Side-chain choices in an antibody Fv against a Myxococcota galactosyldiacylglycerol synthase

The target is galactosyldiacylglycerol synthase from Myxococcota, possibly a single domain of it: MTRLYNKQTGALIGPITDDQLRDLIDLLVEESADDRDYYIDRDTLDYLEENQVDAELLALLRKHVPEEGEGIDIEWRHDLA

The starting binder is an antibody Fv, numbered sequentially along each chain: VH: QVQLQESGPGLVKPSETLSLTCTVSGFSVSRGNLHWVRQAPGKGLEWLGVIMRLGGTSYNTPFTSRLTISVDTSKNQFSLKLSSVTAADTAVYYCARMINLSLRHWGQGTLVTVSS VL: EIVLTQSPDFQSVTPKEKVTITCRASQSLRRNLHWYQQKPDQSPKLLIKHASTLESGIPSRFSGSGSGTDFTLTINSLEAEDAATYYCQQWYGSQLTFGQGTKLEIK

A model of the two together, with the target as the first chain:
Amino acid sequence: MTRLYNKQTGALIGPITDDQLRDLIDLLVEESADDRDYYIDRDTLDYLEENQVDAELLALLRKHVPEEGEGIDIEWRHDLA
Amino acid sequence: QVQLQESGPGLVKPSETLSLTCTVSGFSVSRGNLHWVRQAPGKGLEWLGVIMRLGGTSYNTPFTSRLTISVDTSKNQFSLKLSSVTAADTAVYYCARMINLSLRHWGQGTLVTVSS
Amino acid sequence: EIVLTQSPDFQSVTPKEKVTITCRASQSLRRNLHWYQQKPDQSPKLLIKHASTLESGIPSRFSGSGSGTDFTLTINSLEAEDAATYYCQQWYGSQLTFGQGTKLEIK
């Protein structure tokens, strides 16, 4: 099971599916780069929506991304247990 | 590794359609966020448009009536067609891929001259 | 449309100097302002993303700062190879704009 976390605080955002993770990677992460910056704010969420990212994933992220001001950095972890 | 390469005619006559193709490797064009940017000689960068996941397009306002961006998934290419060209359309044309709101991958550019 | 205004348009610079270039946006971008370097006859190259995050492989003498509407690109201890044109860029509402560019030349 894959879970998203706020990278800065360590707080759990929630579980995501493999398809939802693939959408995030395709749009936010360079496949071959060492770049670990997955910054998301409300403009990032609009960009994901413009690219037709899954509505459940968008709703999950909108709950955890501040409506105004700075966003958050996210990371995912694959839970083996 | 993602690579982009522009191709097409270097010379186009006024009033005709400029047609360019970007060949993509290391990434499927069906996953989207593929842009065209141009630069007139001695001038700055000008964004033309994007084709996003699932085929949605957005064009820079001055080009909405003349510009078409499309994909060919079988060849892993995306294309630009710009109709009714004039000398003002002479530029180097770049294809580029956006990741998280920035253009990380760029082609080498191809010069297109519009001249009689 | 979001307008990005860079300053200066042109600057003649000496190696080892600290150079700053600014980009002002017509509305808040939060941190979503990105910087590119373009050397003569080359494609643009991403330098800094999201105002301050250095792209992999870019020398540490480059840094970025700012949020909202005011952003700065800094080159600490300029090198000759840094002679280029620099552009800021944003994406909002399915539209992308660039600043007009800042050209740096070596004295």

The site is largely helical and rich in acidic residues. The heavy chain meets target D23, the stretch from D26 to E30, and the region around Y47 and N51. The light chain faces target Y39, D41, D43 and E50 and a loop around G69. All structures and outcomes here are computed, with no affinity measurement behind them. Each step makes one replacement in the template, meaning the best design so far.

Incorporating heavy-chain N33F is predicted to reduce affinity sharply. The asparagine, in CDR-H1, rests against target Y47 and hydrogen-bonds to N51. The variant cannot be placed reliably on the target, so we can only infer that a bulky ring with no polar atoms fits poorly here.

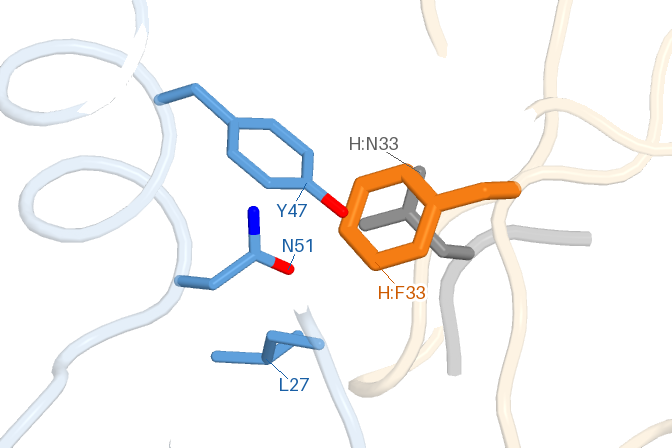
Heavy-chain N33F, with the old side chain gray, the new one orange, and target L27, Y47 and N51 blue. Dashes in these pictures mark polar contacts in a single prediction; only those that persist from model to model count as bonds in the text.

Predicted binding by the heavy-chain N33H variant resembles that of the template. Histidine keeps both the contact with target Y47 and the hydrogen bond to N51. A ring is therefore tolerated, perhaps provided it is small and polar. A tie leaves the template unchanged.

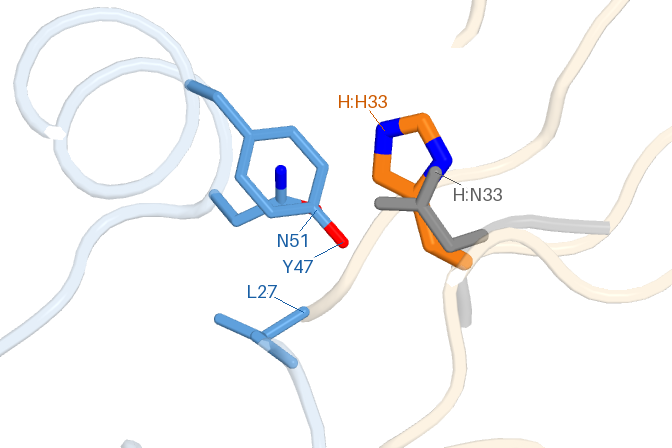
Heavy-chain N33H beside target L27, Y47 and N51.

Carrying light-chain R30K, the binder forms a modelled interaction that matches the template's. In CDR-L1, lysine lies against target D41 and forms a salt bridge with D43, just as arginine does. The hydrogen bond to the backbone of target G69 disappears at no apparent cost.

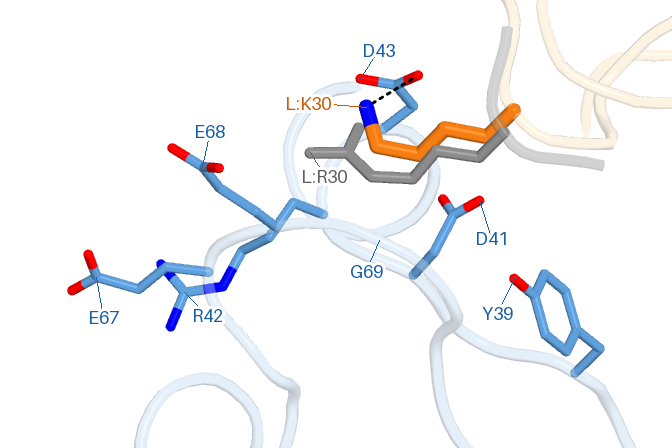
Light-chain R30K beside target D41, D43 and G69.

Heavy-chain N100W neither helps nor hurts computed binding. Both residues at this CDR-H3 position touch target L28 and share a backbone hydrogen bond with L27. Tryptophan gives up a hydrogen bond to the target Y39 backbone, but packs against Y38 and Y39 and bonds to T44 and Y47. Elsewhere, heavy-chain R104 loses its salt bridge to target E30. Extra contacts need not mean a better design.

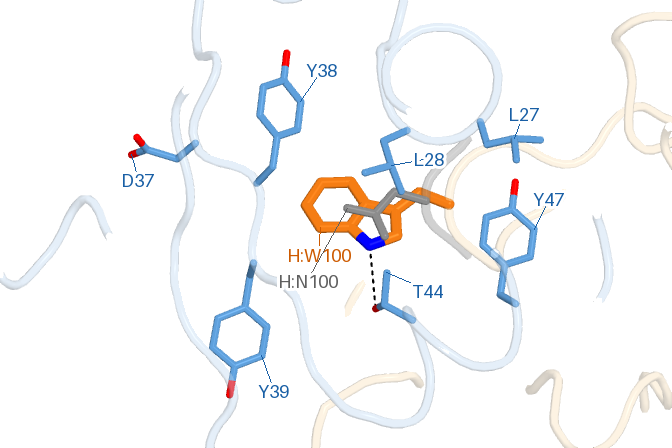
Heavy-chain N100W among target L27, L28, Y38, Y39, T44 and Y47.

Swapping in light-chain R30Y is expected to leave an equally good binder. Tyrosine abandons target D41 and the salt bridge with D43, and leans on E68 and G69 instead. Positive charge is apparently dispensable here, perhaps because the new packing compensates.

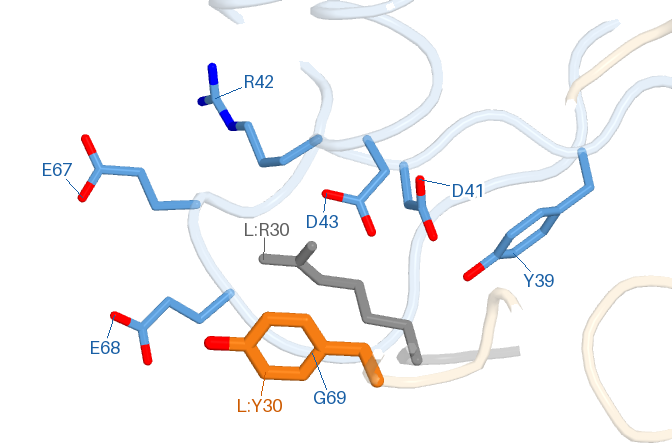
Light-chain R30Y with target D41, D43, E68 and G69.

The predicted effect of light-chain K49Y on binding is neutral. This framework lysine only grazes target D35, whereas tyrosine settles against D37. Heavy-chain R104 meanwhile stops packing against target E30, so gain and loss may cancel.

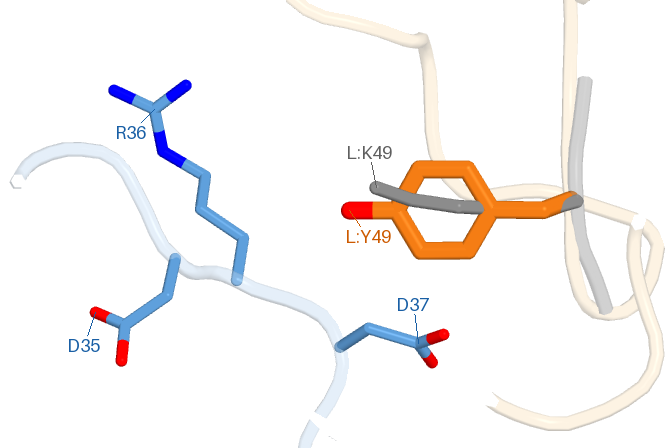
Light-chain K49Y near target D35, R36 and D37.

Incorporating heavy-chain I99D is predicted to reduce affinity. The CDR-H3 isoleucine lies across target L28, V29 and E30, while aspartate touches only E30. Trading hydrophobic packing for one carboxylate beside another is the likely cost, and the starting design remains the template.

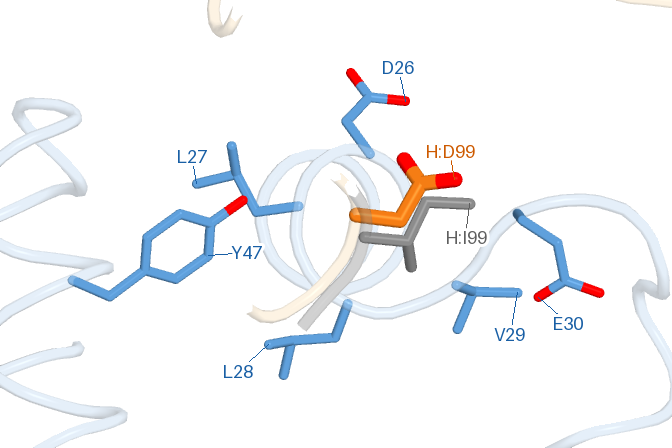
Heavy-chain I99D beside target L28, V29 and E30.

Modelled binding by the light-chain Y92K variant surpasses that of the template. The CDR-L3 tyrosine simply rests against target D43. Lysine keeps that contact and adds a salt bridge, which plausibly explains the gain, since its flexible chain brings a positive charge to the acid. This variant becomes the template.

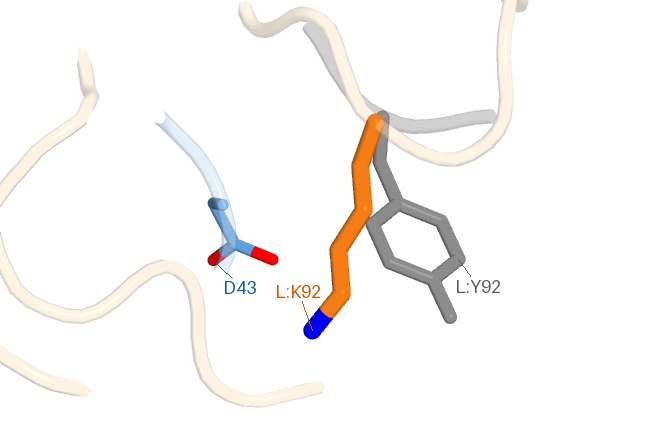
Light-chain Y92K beside target D43.

Carrying light-chain E55V, the binder is predicted to hold the target about as well as the new template does. The CDR-L2 glutamate sits near the like charge of target E30, and valine makes no lasting target contact. Removing an apparent repulsion brings no benefit, which suggests that it is weak.

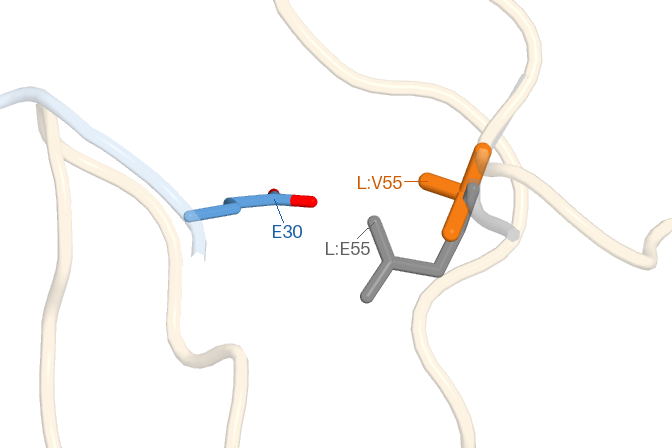
Light-chain E55V near target E30.

Light-chain R30E hurts computed binding. Glutamate still hydrogen-bonds to the backbone of target G69, but loses the packing against D41 and the salt bridge with D43. It also brings negative charge to an acidic patch. New contacts with target D43 from heavy-chain L101 and light-chain N32 evidently do not make up the difference.

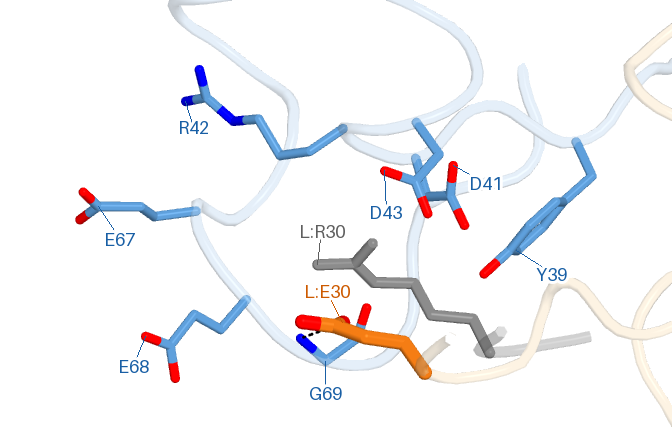
Light-chain R30E with target D41, D43 and G69.

Swapping in light-chain S94T is expected to leave binding much as it is. The CDR-L3 serine hydrogen-bonds to target E50 through both backbone and side chain. Threonine keeps the backbone bond and exchanges the other for packing, seemingly an even trade.

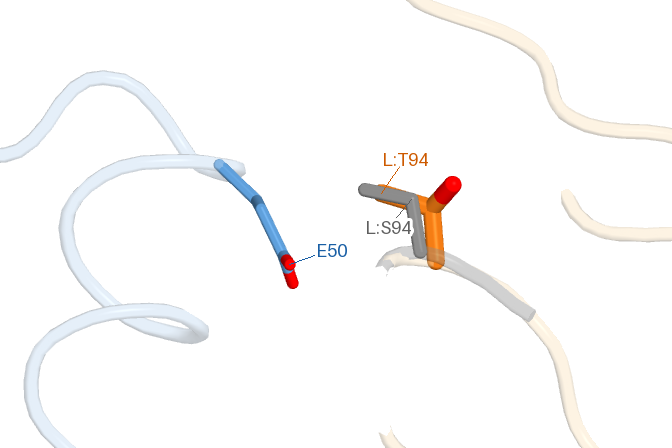
Light-chain S94T beside target E50.

The modelled effect of light-chain E55S on binding is neutral. Serine removes the negative charge near target E30 and only brushes that residue, while light-chain K49 comes into contact with it. As with valine, neutralizing this position is not enough to displace the template.

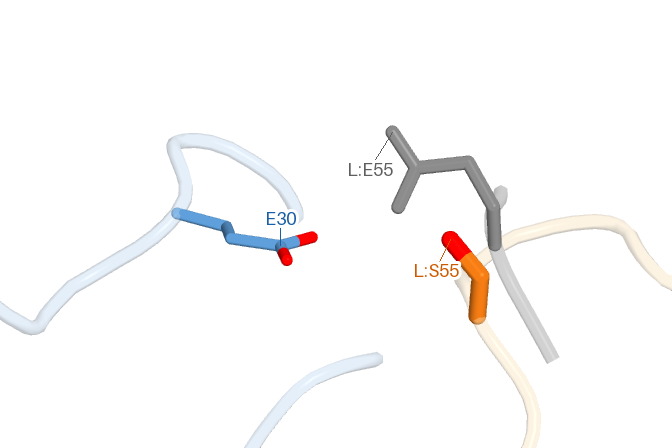
Light-chain E55S near target E30.

Incorporating light-chain R30S is predicted to reduce affinity. Serine scarcely reaches target Y39 and D41, and arginine's bonds to D43 and G69 are gone. Compare the replacements at this position: lysine and tyrosine pack against the target and are tolerated, whereas glutamate and serine do not and fall behind. Reach and packing seem to matter, although the two pairs are tested on different templates.

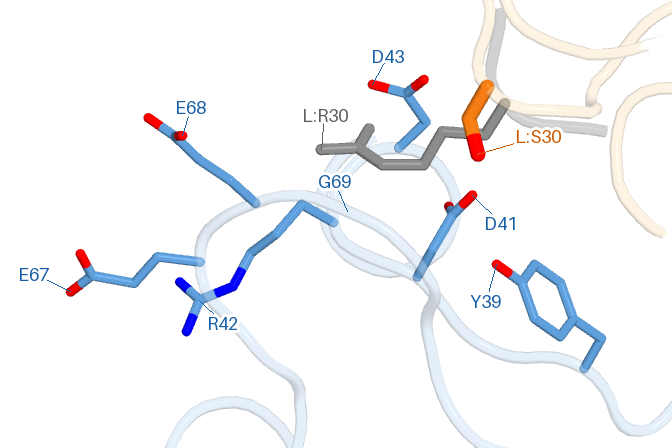
Light-chain R30S with target Y39, D41, D43 and G69.

Computed binding by the heavy-chain I99W variant trails that of the template. Isoleucine here touches target L28 and V29, while tryptophan shifts to V29 and E30. Both tryptophan and aspartate lose target L28, which suggests that isoleucine's compact, branched shape matters as well as its hydrophobicity.

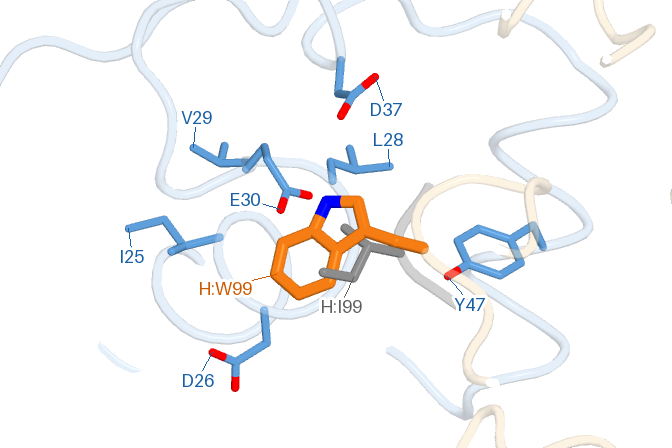
Heavy-chain I99W beside target L28, V29 and E30.

Carrying light-chain W91K, the binder forms a predicted interaction on a par with the template's. The CDR-L3 tryptophan packs against target E50 and hydrogen-bonds to it, and lysine substitutes a salt bridge. However, light-chain S94 loses its hydrogen bonds to the same glutamate, which may offset the new charge pair. Tryptophan stays.

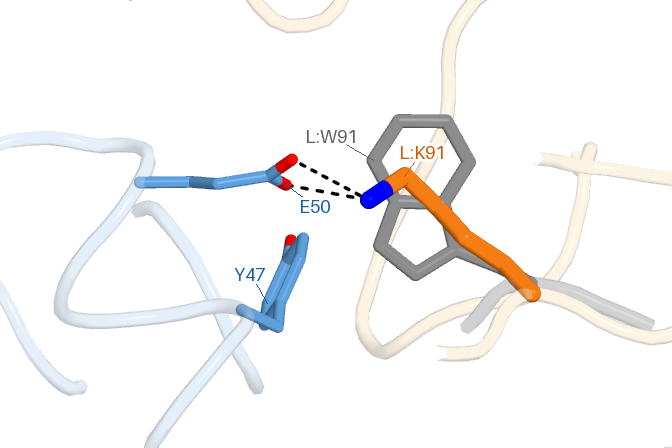
Light-chain W91K beside target Y47 and E50.

The predicted effect of heavy-chain R104V on binding is favorable. The CDR-H3 arginine packs against target E30 and forms a salt bridge with it, while valine keeps only the packing. These contacts do not explain the gain, but they caution against assuming that every salt bridge is worth keeping. The replacement is carried forward.

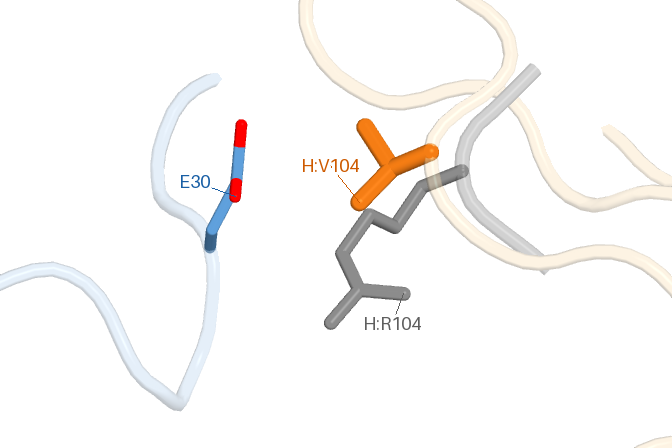
Heavy-chain R104V beside target E30.

The best design combines light-chain Y92K/heavy-chain R104V. It is predicted to bind far better than the start, and its interface is modelled with confidence.

Its sequence is: VH: QVQLQESGPGLVKPSETLSLTCTVSGFSVSRGNLHWVRQAPGKGLEWLGVIMRLGGTSYNTPFTSRLTISVDTSKNQFSLKLSSVTAADTAVYYCARMINLSLVHWGQGTLVTVSS VL: EIVLTQSPDFQSVTPKEKVTITCRASQSLRRNLHWYQQKPDQSPKLLIKHASTLESGIPSRFSGSGSGTDFTLTINSLEAEDAATYYCQQWKGSQLTFGQGTKLEIK

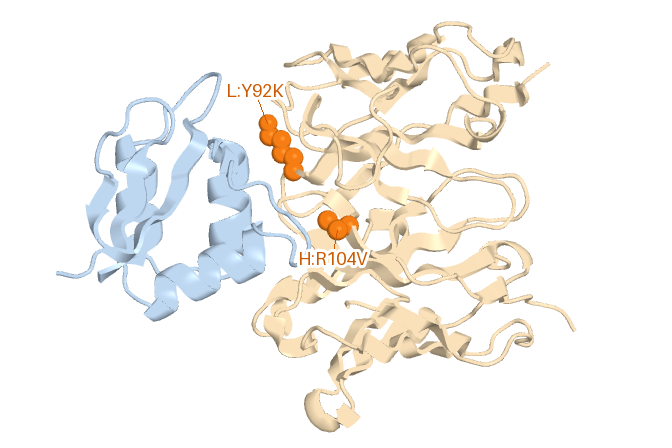
The whole final complex, with the target pale blue, the binder pale orange, and the side chains that differ from the start as orange spheres.

What does this target want from a binder? On the light chain, the predictions favor lysine at position 92 to pair with target D43. At light-chain position 30 they favor a side chain that reaches and packs against the target, whether arginine, lysine or tyrosine. Light-chain W91 and S94 hold target E50, but accept lysine and threonine respectively.

On the heavy chain, the predictions favor isoleucine at position 99 against target L28 and V29, asparagine or histidine at position 33 to bond with target N51, and valine over arginine at position 104. Heavy-chain position 100 keeps its backbone bond to target L27 as either asparagine or tryptophan. Heavy-chain R31, R53 and R97 pair with target D26, D23 and E31 in the final model, though no step tests them.

The predictions argue against phenylalanine at heavy-chain position 33 above all, and also against aspartate or tryptophan at heavy-chain position 99 and glutamate or serine at light-chain position 30. Even on this acidic surface, they reward added positive charge only when it is well placed.